Engineer: The target is the tRNA threonylcarbamoyladenosine biosynthesis protein TsaE from Alphaproteobacteria.

Target sequence: MVFLPDDAATAQLGAALAALLRRGDLVVLEGDLGAGKTALARAIIRTLMGDPRMDVPSPSFALVQPYEGKGLSVIHADLYRLAAAGDVSELGLLDDPDAIVIVEWAERSPEIEAEASVRVELSVPHSGEGREASVTFGDERSLEKPNG

Starting minibinder: QNNPVDVQSQSTIGIEDGYMTSRMRLSNGKTKTMSVPIKDLLALVKAEDGDDDDDISEERLFLKLQRKFLKLRRIFRKLFKAGLIDDDDDDDNQ

Co-folded model of the target and the binder:
């Protein structure tokens, strides 16, 4: 578990995650509204694309926003407004086996949850200050291996 | 000298005037736009999925069209990186 006292800490976590990501990773970002999922996604994408000022808007009516750069393909998806869980397959999120896919609100789709190779849970601590992040990899990668 | 241009990866997918459109920013600051007529995407859905609209919702149809568009976008990106599509046409044809 990582404590994030401010937005700069969120950006640092995003950069650290991006350095560990590989082609084909499916990253799920979970947490309540306002827990920092979009800010973290933005930091990851900016780092992967090599542009710290890049505009990373939330997907509007399309639910999906693709990015390419530095030899990588990235798909950013937000499932908050998905009408039915069965529609997730029509988004084609896993169509490109080389793309890094970053999904907010992945709990709307059990299929996406089951395929995640990286899971990040964000929450507001009881103190009300900052954020907390819990990062789990589906393999031996680790920022820090949490014991329990 | 070399003019290395790489895609800077800002892409917005939208619909306007019967086209589905994606915009890409290039490392030289220029923008390249890909537009595909919706009717062509519809034809791809019919040809590849073989299905038709038995009360298909507008949202589900949009997702099917978007999925085909994204497949075409990947091909476009490959051609662009291979130098087969050039955004910077500074031959004195203009």
């Amino acid at each position: 578990m990582v404590f994030l006292p401010d937005d700069a800490a969120t950006a640092q976590l995003g950069a650290a995650l991006a350095a560990l990501l590989r082609r084909g990773d499916l990253v799920v970002l979970e947490g309540d509204l306002g827990a920092g999922k979009t800010a973290l996604a933005r930091a990851i994408i900016r780092t992967l694309m090599g542009d710290p000022r890049m505009d990373v808007p939330s997907p509007s009516f399309a639910l999906v926003q693709p990015y390419e750069g530095k030899g990588l393909s990235v798909i950013h998806a937000d499932l908050y407004r998905l009408a039915a869980a069965g529609d997730v397959s029509e988004l084609g999120l896993l169509d490109d086996p080389d793309a890094i896919v970053i999904v907010e609100w992945a709990e709307r789709s059990p299929e996406i949850e089951a395929e995640a190779s990286v899971r990040v849970e964000l929450s507001v601590p009881h103190s009300g200050e900052g954020r907390e992040a819990s990062v789990t990899f589906g393999d031996e990668r680790s920022l820090e291996k949490p014991n329990g | 000298q070399n003019n290395p241009v790489d895609v800077q990866s800002q892409s917005t997918i939208g619909i306007e005037d019967g086209y589905m459109t994606s915009r890409m920013r290039l490392s030289n600051g220029k923008t390249k736009t890909m537009s595909v007529p919706i009717k062509d995407l519809l034809a791809l859905v019919k040809a590849e999925d073989g299905d038709d609209d038995d009360d298909i919702s507008e949202e589900r149809l949009f997702l099917k069209l978007q999925r085909k568009f994204l497949k075409l976008r990947r091909i476009f990106r490959k051609l662009f990186k291979a130098g087969l599509i050039d955004d910077d046409d500074d031959d004195d044809n203009q």

Analyst: Every structure here is modeled, and every binding effect is predicted rather than measured.

Engineer: Is the binder worse after D6Y, E59D and L63R than at the start?

Analyst: Yes, it is predicted to bind worse. Of these binder residues, only Leu63 has steady contacts beforehand, against target Asp87, Glu90 and Leu91. Arginine may fit poorly there, but the mutant has no reliable pose to confirm that.

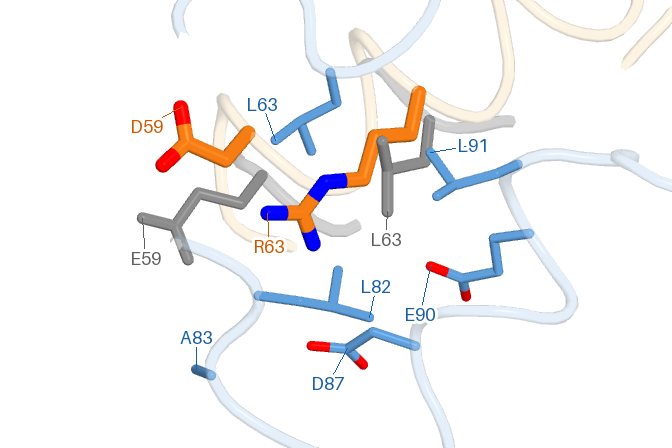
L63R and E59D near target Ala83, Asp87, Glu90 and Leu91, with old side chains gray, new ones orange and target residues blue. Throughout, dashed lines are the polar contacts of just the one model drawn; a bond that most other predictions lack is treated as absent in the text.

Engineer: Does the S11F, F62L, L63K mutant enhance binding?

Analyst: No, predicted binding drops sharply, and its placement is uncertain. Originally, binder Ser11 rests on target Pro66 and binder Phe62 grazes target Ala62. A charge replacing binder Leu63 is again a suspect, though not separable from the other mutations.

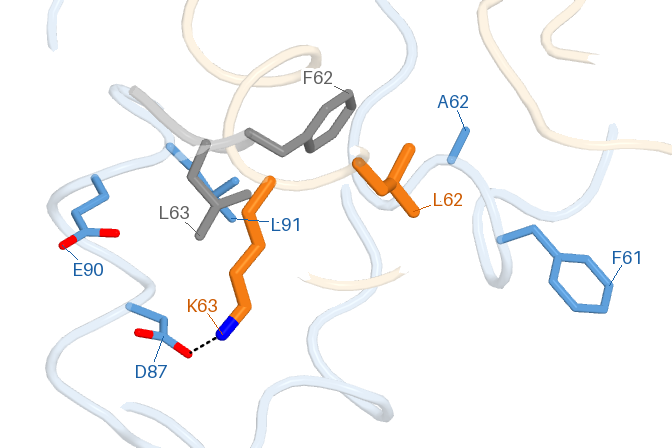
L63K and F62L with target Phe61, Ala62, Asp87, Glu90 and Leu91.

Engineer: Does S9G improve binding, or is it a liability?

Analyst: It improves predicted binding and becomes the current lead. Glycine keeps the backbone hydrogen bond to target Glu68. In the same binder loop, Gln10 leaves target Asp55, while Ser11 trades packing for a backbone hydrogen bond with target Pro66. Glycine's flexibility may let the backbones pair more easily.

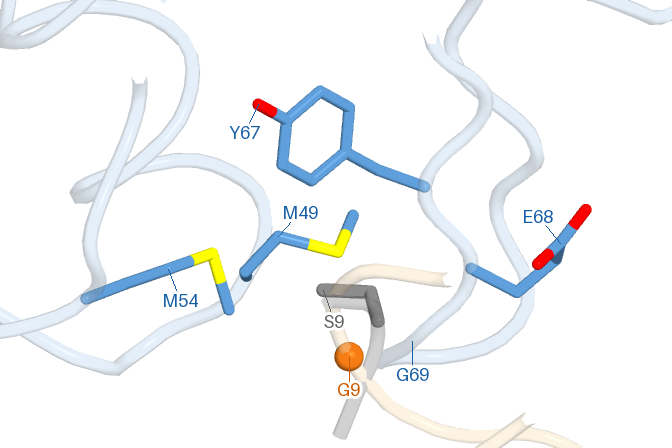
S9G beside target Tyr67, Glu68 and Gly69.

Engineer: Is the binder worse after R73Y than the current lead?

Analyst: Yes, far worse by prediction. Arg73, on the binder's second helix, lies against target Pro66 and forms a salt bridge with Glu68. Tyrosine touches both and hydrogen-bonds to the glutamate, so the missing charge is the likely cost, even though binder Arg77 gains a bridge there.

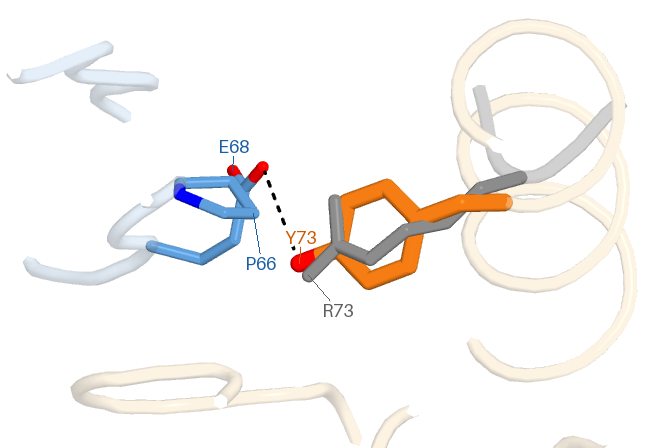
R73Y beside target Pro66 and Glu68.

Engineer: Does combining Q10K, L70M and L79A enhance binding?

Analyst: Yes, modeled binding improves, making this the current lead. Binder Lys10 keeps glutamine's contact with target Tyr67, adding packing against Gln65 and a salt bridge to Asp55. Binder Met70 reaches target Pro66, whereas leucine only grazed Val64. Either could help; binder position 79 has no steady contact before or after.

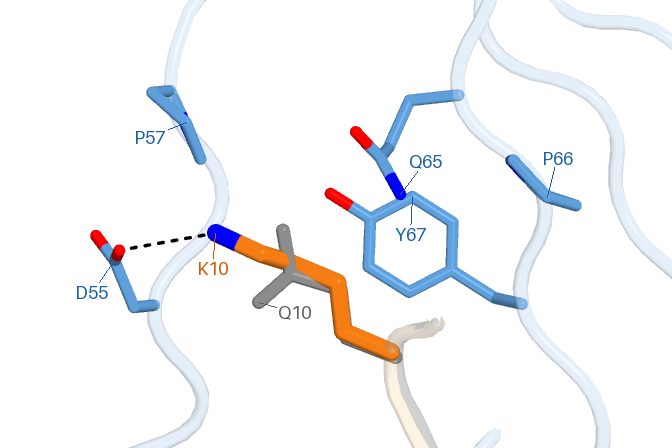
Q10K with target Asp55, Gln65 and Tyr67.

Engineer: Is Y19K an improvement or a liability?

Analyst: Neither; it's predicted to be about neutral, so the current lead stays. Neither side chain engages the target steadily from the binder's second strand. A new contact between binder Phe62 and target Phe61 brings no evident benefit.

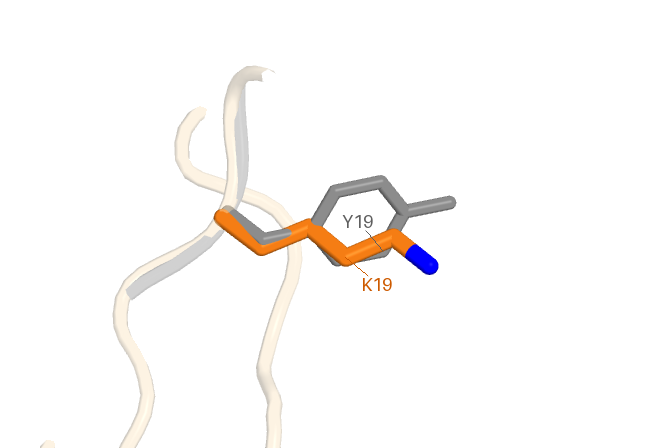
Y19K, with no target residue close enough to draw.

Engineer: Is the binder worse after G9K, R60H and K64N?

Analyst: Yes, it is predicted to bind far worse, with no dependable pose. Binder Arg60 and Lys64 both pair with target Glu90 in the current lead, and binder Gly9 bonds to the target's Glu68 backbone. Losing the helix charges, the loop's flexibility or both could be responsible.

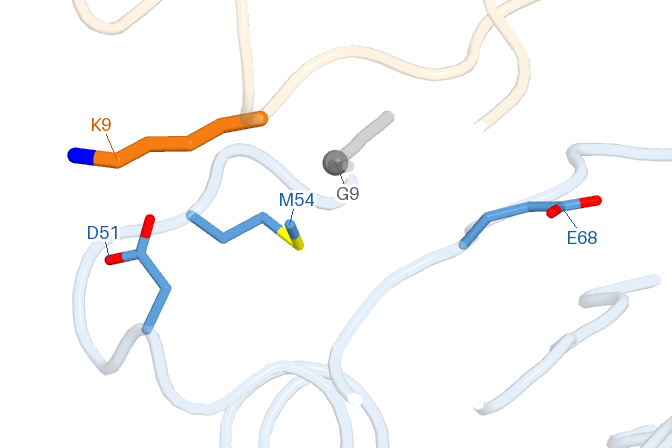
G9K near target Asp51, Met54 and Glu68.

Engineer: Does the T12E, E59Q, D88A mutant enhance binding?

Analyst: Yes, it enhances predicted binding and becomes the current lead. On the binder's second helix, Glu59 only brushed target Arg81 and Ala83, while Gln59 hydrogen-bonds to their backbones. An amide can donate hydrogen bonds that a carboxylate cannot, a plausible but unisolated cause. Binder position 12 still skims target Gln65, and binder position 88 remains unengaged.

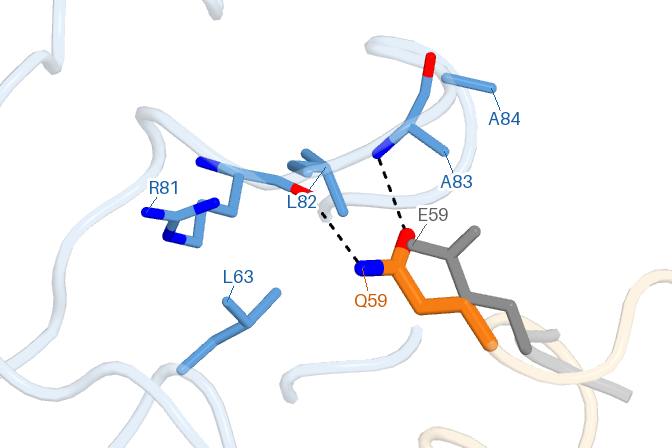
E59Q beside target Arg81, Leu82 and Ala83.

Engineer: Do Q8R, Q66V and R74H improve binding, or are they a liability?

Analyst: Together they're a predicted liability. Binder Val66 touches target Ala62 but loses glutamine's hydrogen bond to its backbone. Binder His74 hardly reaches target Asp96, where arginine rested, and binder position 8 stays peripheral. Extra packing around target Phe61 and Ala62 apparently doesn't compensate.

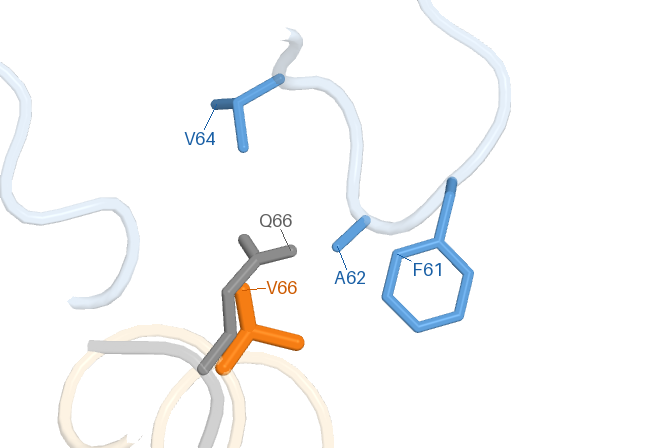
Q66V with target Phe61, Ala62 and Val64.

Engineer: Is the binder worse after G9V?

Analyst: Yes, computed binding is weaker. Valine leans on target Glu68 but loses the backbone hydrogen bond, and binder Val7, Lys10 and Ser11 also lose contacts. A branched side chain probably disfavors the loop shape that glycine allows.

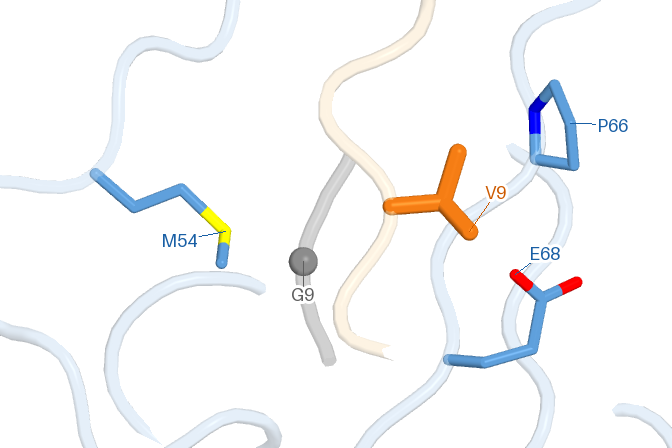
G9V near target Met54, Pro66 and Glu68.

Engineer: Does the K10Q, D51G, R73H mutant enhance binding?

Analyst: No, it reduces predicted binding. Binder Gln10 hydrogen-bonds to target Gln65 but gives up the bridge to Asp55. Binder His73 loses arginine's hold on target Pro66 and Glu68. Binder position 51 has no steady contact either way, so the lost salt bridges seem the likelier cause.

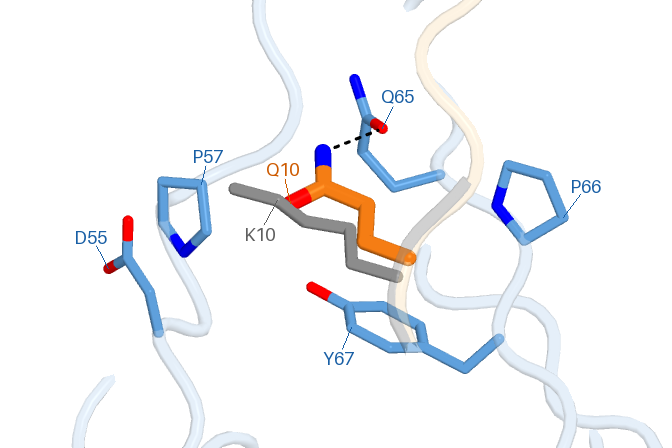
K10Q with target Asp55, Gln65 and Tyr67.

Engineer: Do E12N, R60Y and R73V help, or are they a liability?

Analyst: They're a large predicted liability. Binder Tyr60 still lies against target Asp87 and Glu90 but cannot form arginine's salt bridges. Binder Val73 loses target Pro66 and Glu68, and binder Met70 also leaves that proline, while position 12 stays marginal. Weakening both acidic regions may explain the size of the drop.

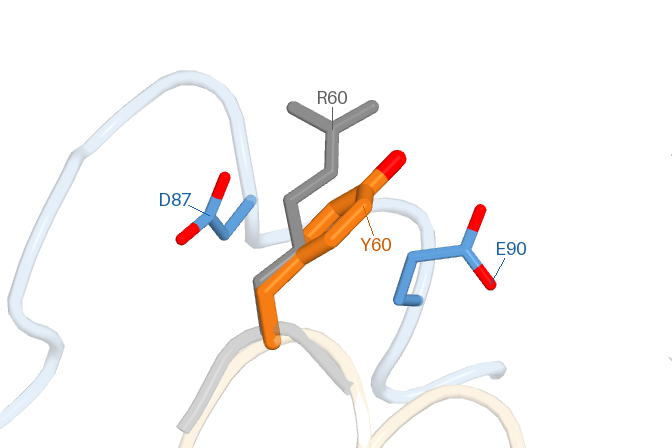
R60Y beside target Asp87 and Glu90.

Engineer: Is the binder worse after K10P, Q59E and M70L?

Analyst: Yes, it is expected to bind worse. Binder Pro10 touches target Met54 and Tyr67 but has no charge for Asp55. Binder Glu59 loses the hydrogen bonds to the target backbone, and binder Leu70 only brushes target Val64 and Pro66. Each may contribute.

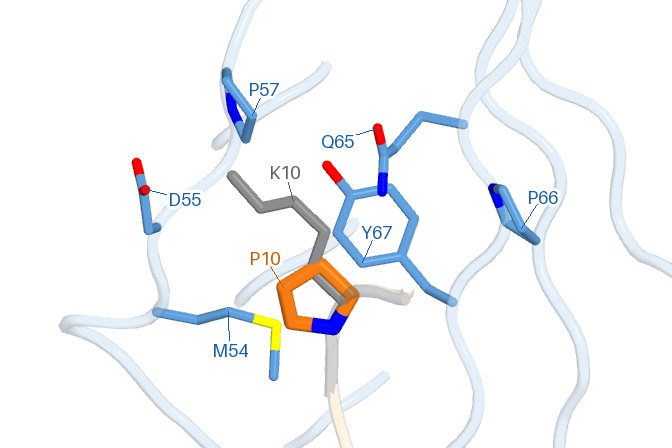
K10P with target Met54, Asp55 and Tyr67.

Engineer: Does Q59D enhance binding?

Analyst: No, it reduces modeled binding. Aspartate, shorter and unable to donate hydrogen bonds, loses the backbones of target Arg81 and Ala83. As a lone mutation, it supports the idea that the glutamine's amide matters.

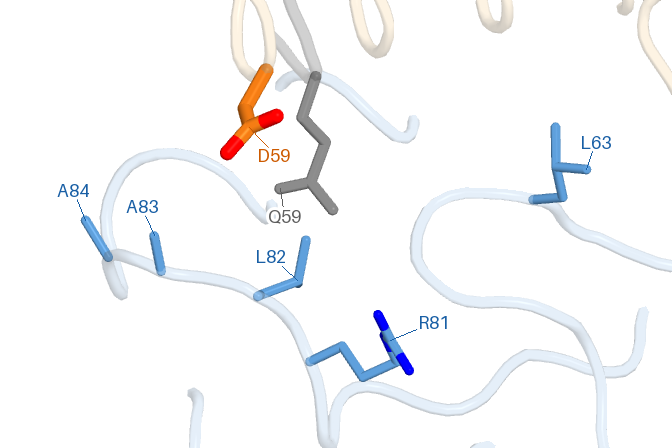
Q59D near target Arg81, Leu82 and Ala83.

Engineer: Are R67M, M70V and R77M an improvement or a liability?

Analyst: A severe liability, by prediction. Binder Met67 finds nonpolar contacts, including target Val64 and Leu91, but loses arginine's bridge to Asp95 and hydrogen bond to the Ser89 backbone. Binder Met77 touches target Glu68 without a salt bridge, and binder Val70 loses target Pro66. Added packing seems a poor substitute for the polar contacts.

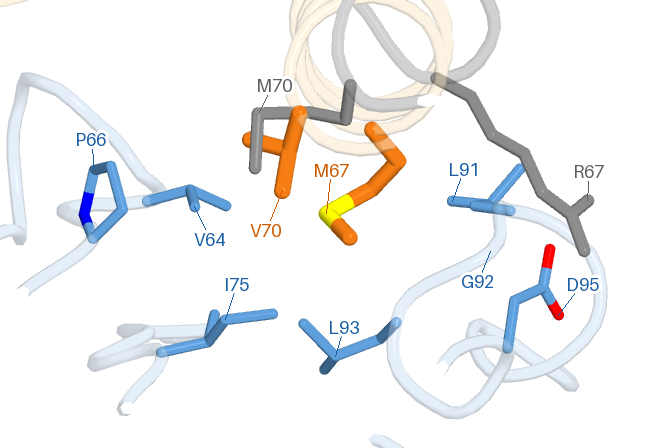
R67M and M70V with target Val64, Pro66, Leu91 and Asp95.

Engineer: Is the binder worse after R73N?

Analyst: Yes, predicted binding is worse. Asparagine holds neither target Pro66 nor Glu68, and binder Ser11 loses its hydrogen bond to that glutamate. Alongside R73Y, this suggests the position needs both reach and positive charge.

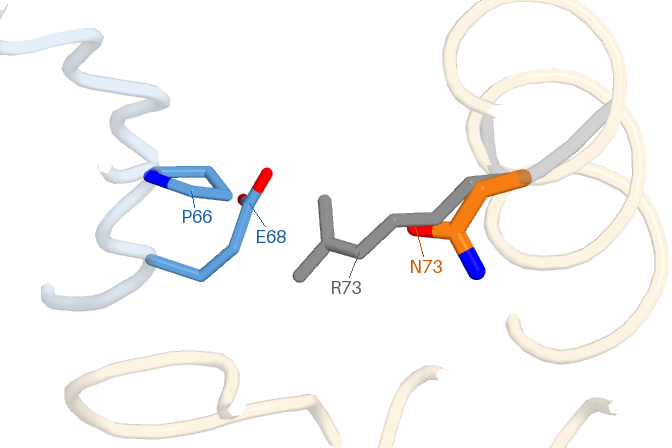
R73N near target Pro66 and Glu68.

Engineer: Which design is best overall?

Analyst: The current lead, carrying S9G, Q10K, T12E, E59Q, L70M, L79A and D88A. It is predicted to bind far better than the start, with a confidently modeled interface.

Final sequence: QNNPVDVQGKSEIGIEDGYMTSRMRLSNGKTKTMSVPIKDLLALVKAEDGDDDDDISEQRLFLKLQRKFMKLRRIFRKAFKAGLIDDADDDDNQ

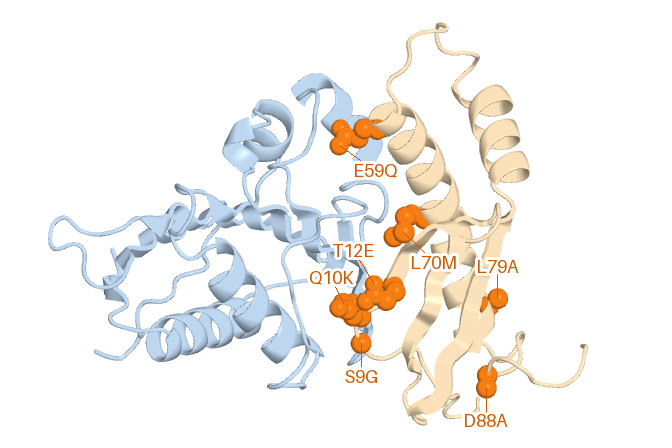
The final complex, with the target pale blue, the binder pale orange and side chains that differ from the start as orange spheres.

Engineer: What does this target want from a binder?

Analyst: The predictions favor long, positive side chains on the binder's second helix, facing the target's acids: Arg60 at Asp87 and Glu90, Lys64 at Glu90, Arg67 at Asp95, Arg74 at Asp96, and Arg73 and Arg77 at Glu68. Only Arg73 is supported by single mutations.

On that helix, they also favor Gln59 and Gln66 for hydrogen bonds to the target backbone, with Leu63 and Met70 for packing. In the binder's loop, they favor Gly9 for backbone pairing and Lys10 for target Asp55. Of these, Gly9 and Gln59 have the most direct support.

They argue against a branched residue at binder position 9, an acid at 59, probably a positive charge at 63, and trading salt bridges for aromatic or nonpolar packing.